# Swaps in a nanobody against a plasmid stabilization protein

The target was a plasmid stabilization protein from Candidatus Woykebacteria.

Target sequence: MIVRITRRAEKELEALAPTIRAKVWKHIHTLETFPYPKGSVKLKGSGDIYRIRVGNYRILYIPNKNKISVMRIRHRREAYR

Starting nanobody, numbered sequentially along the chain: QVQLQESGGGLVQAGGSLRLSCTASGRTAATFAMGWFRQAPGKDREFVAAINLIIDSTDNAGSVKGRFTISRDNAKNTVYLQMNSLKPEDTAVYYCAATLTSSYRSAEDYDYWGQGTQVTVSS

Modelled complex:
């Protein structure tokens, strides 16, 4: 699978503390080989969004054919408006 | 977002060596890989080498295999291209590039580009 980091996720990765960023990157790299790792959850709704939990953060991604787009890296306590 | 600055180009005799450097600055945390491309006059940009910044795996074009080595220095956000046994055919502008994708062999995979540095190999 080809993994791409979106512009939004690029900004969110840059904002992470180095230790959590390394953990997040480990999970992102794994998606190249295992697009649906244990603990990955498909979110209800349009767009076929999946979620992986990494500590207090969530990786949101969209698999489509041979590509995966990493859409967001979100803290679990962030409110959506 | 990511700025890339090449250095180390110049004129060298055939059989000689050069070491190119590329320093990355800005929002580098999402960079999957960095690579080198080259472009000779009248030709398209050609893949030379790349390094995956997550696992440090490297990949070289067949035309430079055994002669060129890509490496990096994490502390300085710098990638190097050690070019040995240079040939006149290696004469080109060498570009550093960075990608947000795990695919890295095509110029179309790359999001950020340096301005290039000239390498000229005389016979």

All structures and outcomes described here were predicted by a model, and none was measured in an experiment.

## CDR3 and the target strand

Trial 1 applied T28H/L100I/T101E/D111W to the starting design and was strongly disfavored by the calculation. Originally, binder L100 made a backbone hydrogen bond with target I5, T101 lay against target R4, and D111 formed a salt bridge with that arginine, while T28 only grazed the target. Losing the salt bridge was a plausible cost, but the variant could not be placed reliably, and no swap could be singled out.

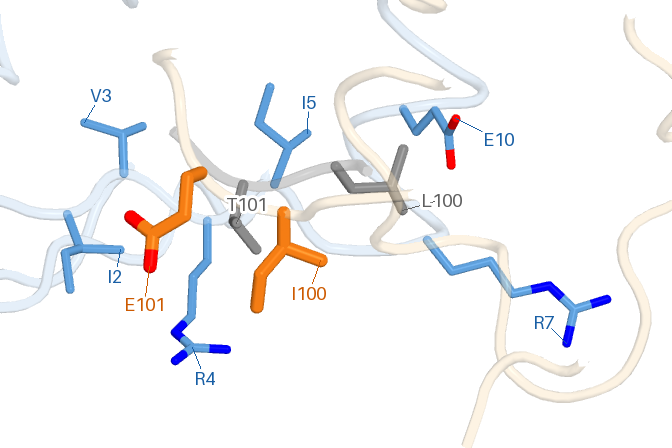
L100I and T101E near target R4, I5 and E10, with old side chains in gray, new ones in orange and target residues in blue. Dashes in these pictures mark polar contacts in a single prediction; the text follows the consensus of the predictions, so the two can differ.

Trial 2, A30H/L100F/S102I, was also heavily disfavored and gave no dependable pose. Binder A30 had fitted against target I5 and E10, and S102 had hydrogen-bonded to target E32 and the backbone of V3. All three swaps added bulk and isoleucine removed a hydroxyl, so both crowding and lost hydrogen bonds may have contributed.

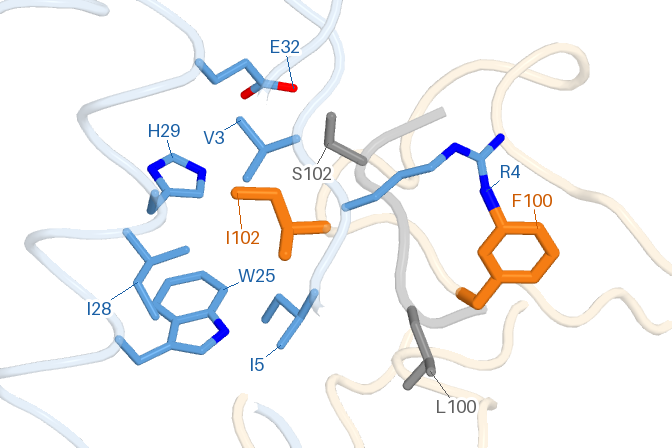
S102I and L100F with target V3, I5, I28 and E32.

In trial 3, L100V alone was neither favored nor disfavored, and the starting design remained the running best. Valine kept the backbone bond to target I5 and added contacts with R4 and I5. Elsewhere, binder A29 reached target L13, while Y112 lost its hydrogen bond to target R7. A bond between backbones needs no particular side chain, which may explain the tolerance.

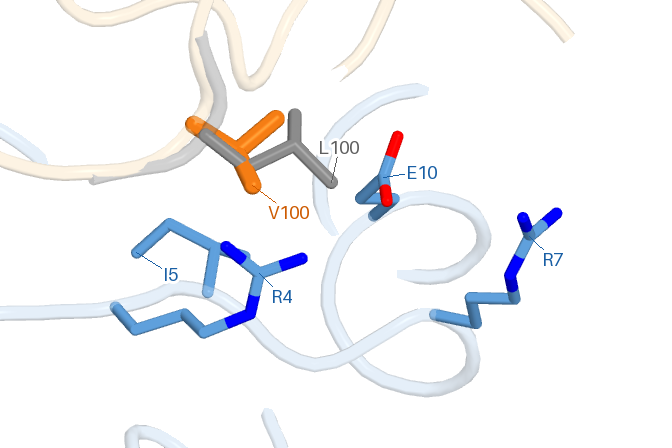
L100V with target R4, I5, R7 and E10.

## CDR1, CDR2 and the target helices

Trial 4 introduced T28H/A29L/I54D, which the calculation strongly disfavored. Binder A29 had sat against target E14 and R21, its backbone hydrogen-bonded to E14 and W25, and binder I54 had rested on target W25 and H29. No reliable pose emerged. Leucine may have been too large for so close an approach, and aspartate put a charge where a nonpolar group had met aromatic rings.

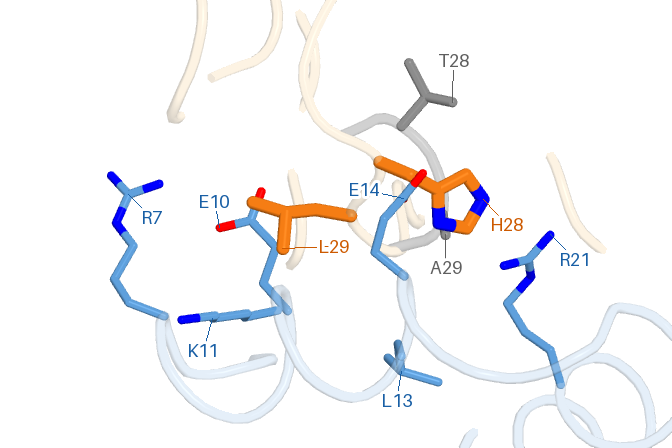
A29L and T28H laid onto the earlier design's pose, near target L13, E14 and R21.

The single swap T31P, in trial 5, was strongly disfavored. Binder T31 had only brushed target W25, so its contacts did not explain why the complex became uncertain. Proline restricts the backbone and lacks an amide hydrogen, and it may have distorted CDR1.

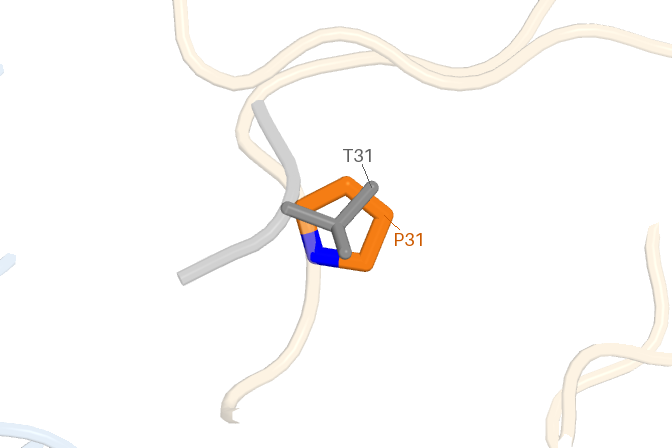
T31P, with no target residue near enough to be drawn.

Trial 6 tested I54F, which was favored and became the running best. Phenylalanine retained the contacts with target W25 and H29 and extended to K26. Binder A30 also gained contact with target L13, although S102 lost its hydrogen bond to target E32. The broad aromatic ring probably covered this helix face more fully than isoleucine had.

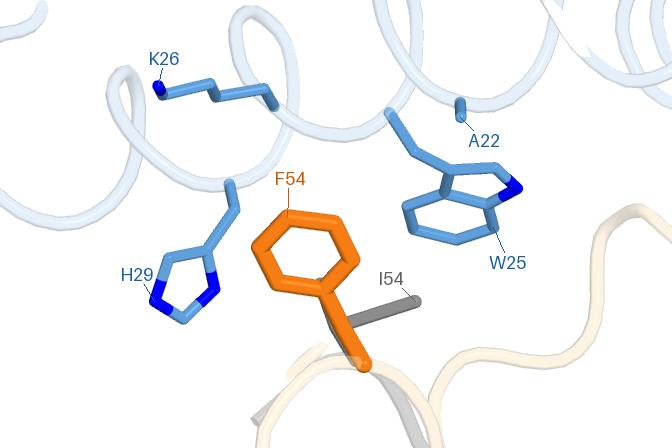
I54F with target A22, W25, K26 and H29.

## The strand pairing and the adjoining helix face

T101S, in trial 7, was favored by the calculation and carried forward alongside I54F. Serine stayed against target R4 but lacked the hydrogen bond that threonine had made to the target V3 backbone. The backbone bond from binder T28 to target E14 also disappeared. These contact changes did not account for the gain.

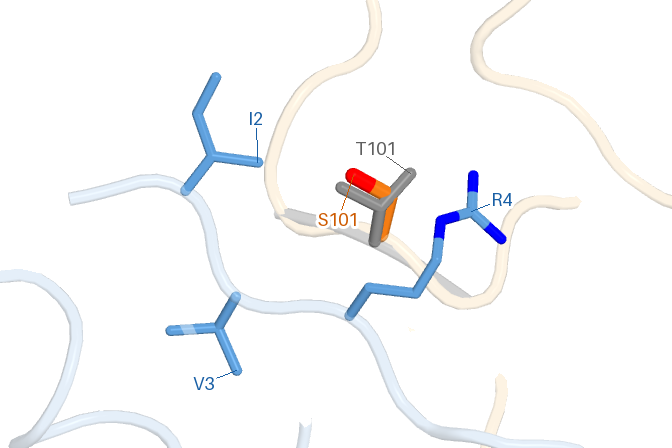
T101S with target I2, V3 and R4.

Trial 8 combined R27L/N52F/S102T/S103D and was strongly disfavored, with no trustworthy placement of the binder. Binder R27 had touched target E14 near the like-charged K11, and N52 had been marginal. Along the strand, S102 had paired with target V3 and S103 had leaned on target I2. A branched residue in that pairing, or a charge beside the nonpolar I2, could have disrupted it.

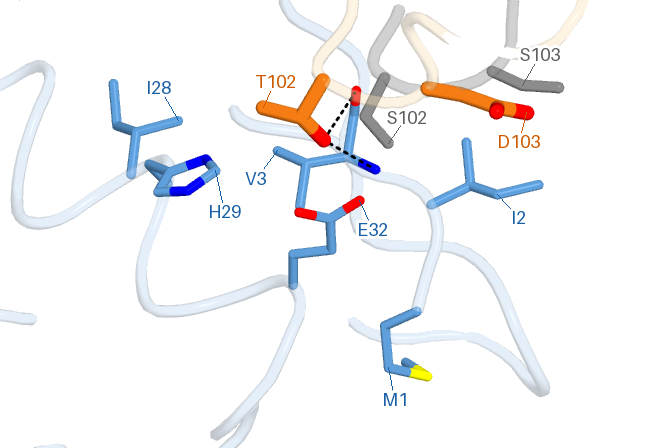
S102T and S103D with target M1, I2, V3 and E32.

For F32G/L100F/S103N, in trial 9, the calculation was again strongly unfavorable, and the pose was unresolved. Binder F32 had occupied a hydrophobic patch formed by target V3, I5, W25 and I28. Glycine would leave that patch uncovered, a likely cost, though the larger residues at binder positions 100 and 103 may also have interfered.

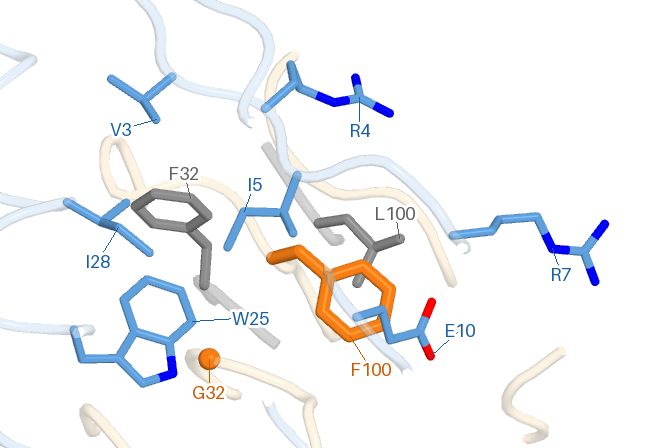
L100F and F32G with target V3, I5, E10, W25 and I28.

Trial 10, R27E/T31V/S102D, was disfavored by a wide margin and yielded no credible complex. Glutamate could in principle have relieved the repulsion between binder R27 and target K11, but it would also lie near target E14. Aspartate at binder position 102 would likewise face target E32, so repulsion between acids was a possible cause.

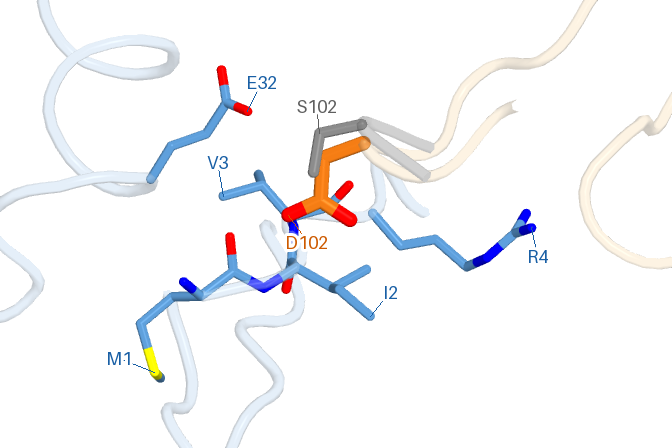
S102D laid onto the earlier design's pose, near target I2, V3 and E32.

In trial 11, T31I/F32Y/L100V was favored and became the running best. Binder Y32 kept contact with target V3 and W25, gave up I5 and I28, and hydrogen-bonded to E32. Binder V100 preserved the backbone pairing, I31 remained peripheral, and T28 and S101 regained their bonds to target E14 and V3. Tyrosine seemed well suited to a nonpolar patch bordered by an acid, but this trial did not isolate its effect.

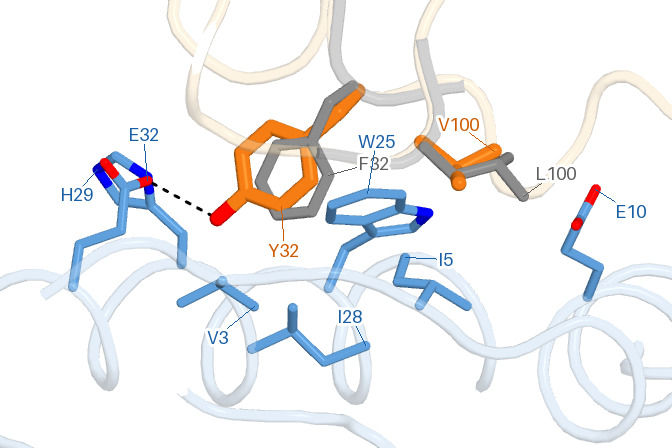
F32Y and L100V with target V3, I5, W25 and E32.

Trial 12 made R27K/A29M/V100N/S102V, which was strongly disfavored. The nanobody adopted a different pose, with K27 making no consistent contact and M29 only skimming target R7. Binder N100 hydrogen-bonded to target R4, and V102 lay against target V3, W25, H29 and E32. These new contacts apparently failed to compensate for the lost backbone bonds to target V3, I5, E14 and W25.

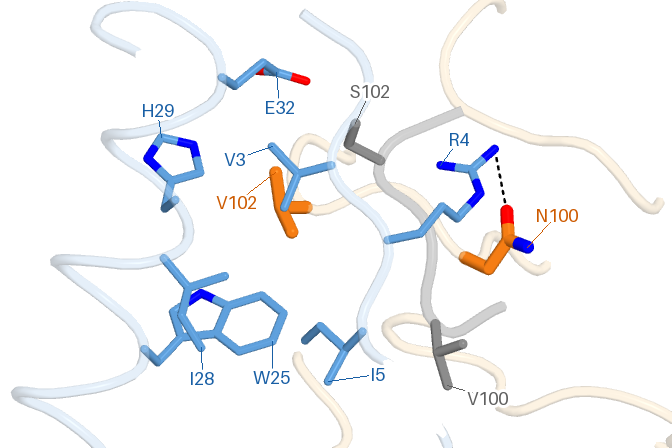
S102V and V100N with target V3, R4, W25, H29 and E32.

## Contacts around target E10 and E14

A30L/N52L/D111L, in trial 13, was heavily disfavored and left the binding mode undefined. Binder N52 had made no lasting contact, whereas A30 had nestled against target I5 and E10, and D111 had paired with target R4. Leucine may have crowded the site of A30, and at position 111 it could not form a salt bridge.

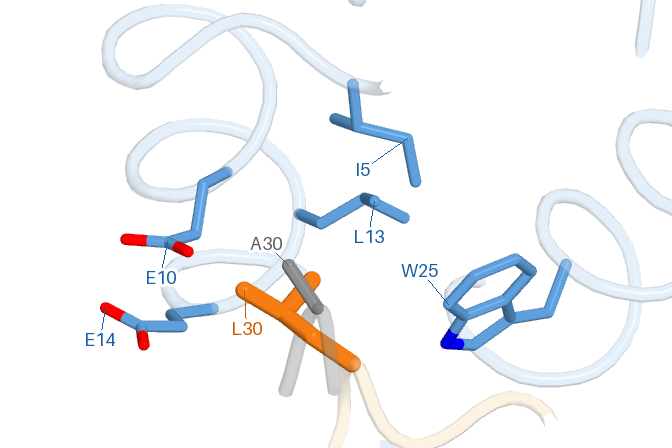
A30L with target I5, E10, L13, E14 and W25.

Trial 14, A30S/F54I/S101T, was disfavored. Binder S30 gained a hydrogen bond to target E10 but lost contact with I5. Binder I54 no longer reached target K26, and T101 lacked the bond to the target V3 backbone. Two of these swaps reversed earlier gains, so the decline could not be assigned to A30S.

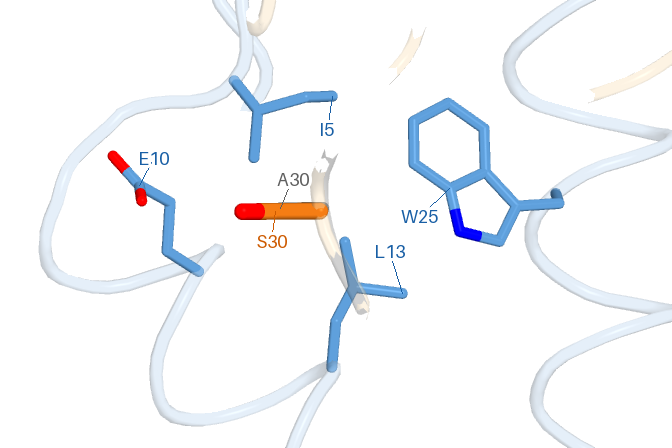
A30S with target I5, E10, L13 and W25.

With Y32F/F54I/V100S, trial 15 was also disfavored by the calculation. Binder F32 could not hydrogen-bond to target E32, and I54 again fell short of target K26. Binder S100 kept the backbone pairing and added hydrogen bonds to target I5 and E10, while A29 and A30 lost contact with target L13 and I5, respectively. The added polar bonds, including one from binder S102 to target E32, seemingly did not offset the losses.

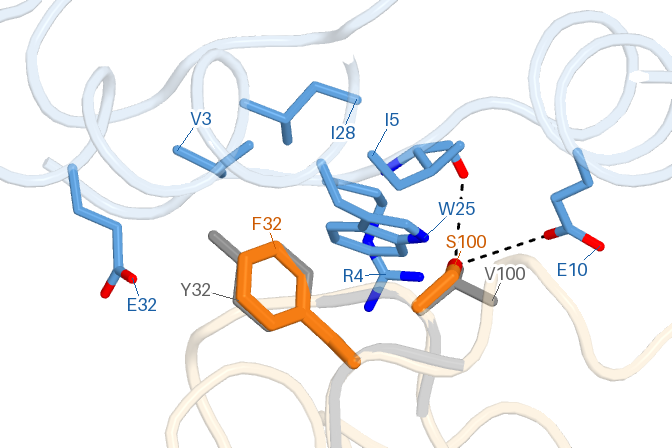
Y32F and V100S with target V3, I5, E10, W25 and E32.

Trial 16 changed CDR1 through G26Y/R27Y/A30S and was strongly disfavored. Neither tyrosine engaged the target appreciably. Binder S30 hydrogen-bonded to target E14, but the backbones of binder T28 and A29 lost their bonds to that glutamate. This suggested that seating the loop on E14 mattered more than removing the positive charge near target K11.

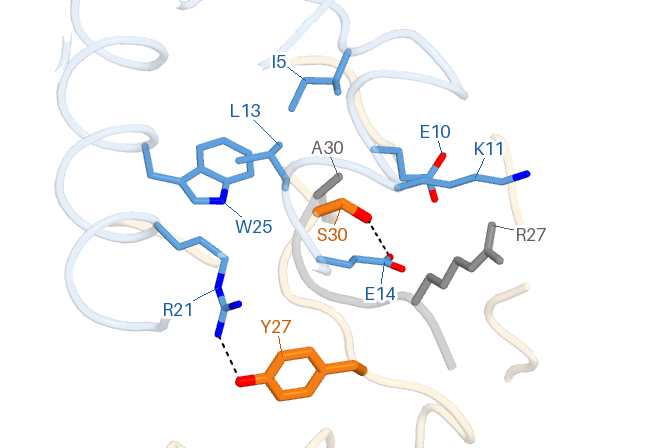
A30S and R27Y with target E10, K11, L13, E14 and R21.

## Backbone contacts and neighboring loop positions

In trial 17, S102G alone was strongly disfavored, and the model could no longer position the nanobody with confidence. Serine had bonded to the target V3 backbone through both its own backbone and its hydroxyl, while touching target E32. Glycine removes the hydroxyl and adds flexibility, either of which could have loosened the pairing.

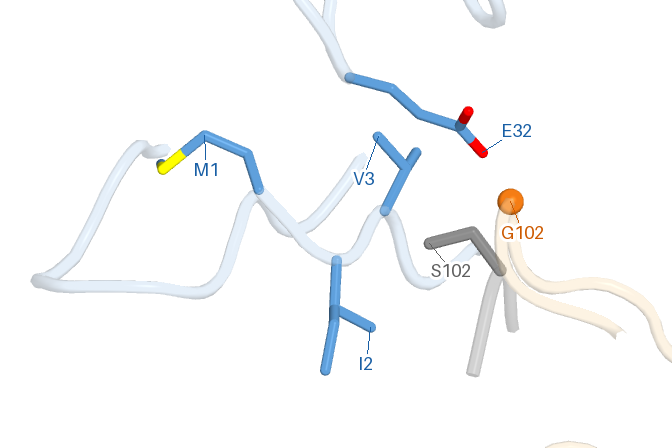
S102G with target M1, I2, V3 and E32.

Trial 18, A33Y/L53W/I55L/V100L, was favored, and all four swaps entered the running best. Neither Y33 nor W53 of the binder made persistent contact with the target. Binder L55 met target H29 as isoleucine had, and the restored L100 kept the backbone bond to target I5. Binder Y32 gained contact with I5 as A30 lost it. These small shifts left the improvement unexplained, though an indirect effect on loop shape was possible.

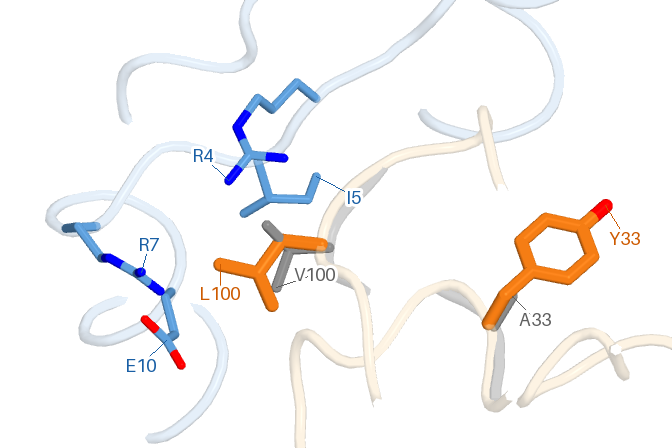
V100L and A33Y with target R4, I5, R7 and E10.

Trial 19 introduced A29Y/S101E/S103D, which the calculation strongly disfavored. No reliable pose was obtained. Tyrosine was probably too large for the site of binder A29 among target L13, E14 and R21. The two acids may also have disturbed the strand contacts of binder S101 and S103, despite the positive charge of target R4 nearby.

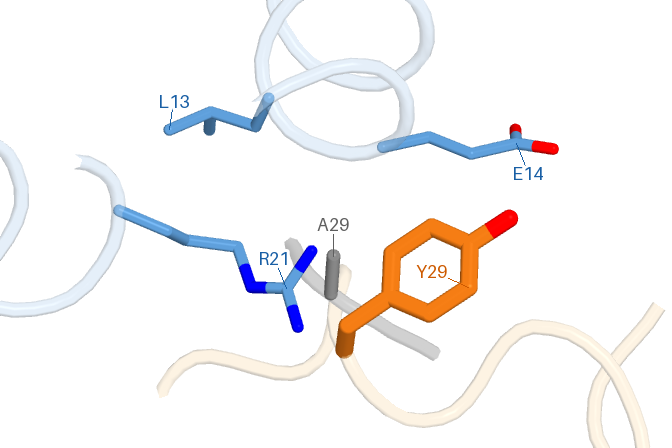
A29Y with target L13, E14 and R21.

## The whole interface

The best design overall came from trial 18 and differed from the start by T31I/F32Y/A33Y/L53W/I54F/I55L/T101S. It was strongly favored over the starting nanobody, and its interface was predicted with confidence.

Final sequence: QVQLQESGGGLVQAGGSLRLSCTASGRTAAIYYMGWFRQAPGKDREFVAAINWFLDSTDNAGSVKGRFTISRDNAKNTVYLQMNSLKPEDTAVYYCAATLSSSYRSAEDYDYWGQGTQVTVSS

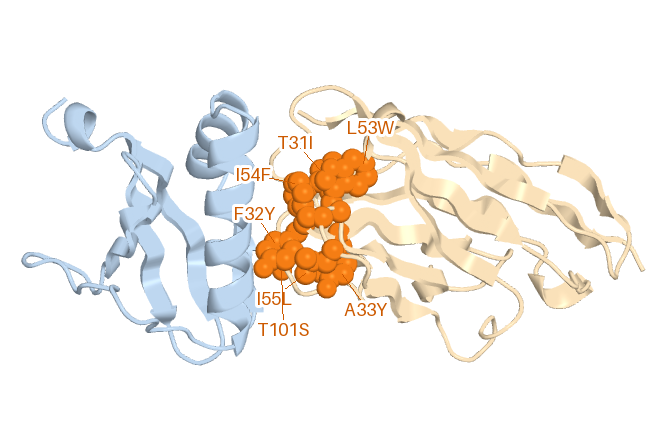
The final complex, with the target in pale blue, the binder in pale orange and side chains that differ from the start as orange spheres.

Along the target strand, the predictions favored a CDR3 that paired its backbone with target I5 and V3 through binder positions 100 and 102. Leucine and valine were comparable at position 100, and serine was preferred to threonine at 101. Every variant lacking S102 was strongly disfavored, although only glycine was tested alone. In the final model, binder D111 formed salt bridges with target R4 and R7, and Y112 hydrogen-bonded to target R7 and E10.

On the helices, the predictions favored aromatic side chains around target W25 and H29. The evidence was direct for binder F54, whereas Y32, which covered the hydrophobic patch and bonded to target E32, was tested only in combination. Alanine at binder positions 29 and 30 appeared to let the CDR1 backbone approach target E14 and W25.

By these predictions, the clearest swaps to avoid were proline at binder position 31 and glycine at 102. Combined swaps also argued, less directly, against bulk at 29 or 30, loss of the ring at 32, removal of the acid at 111, and new acids at 54 or 101 to 103.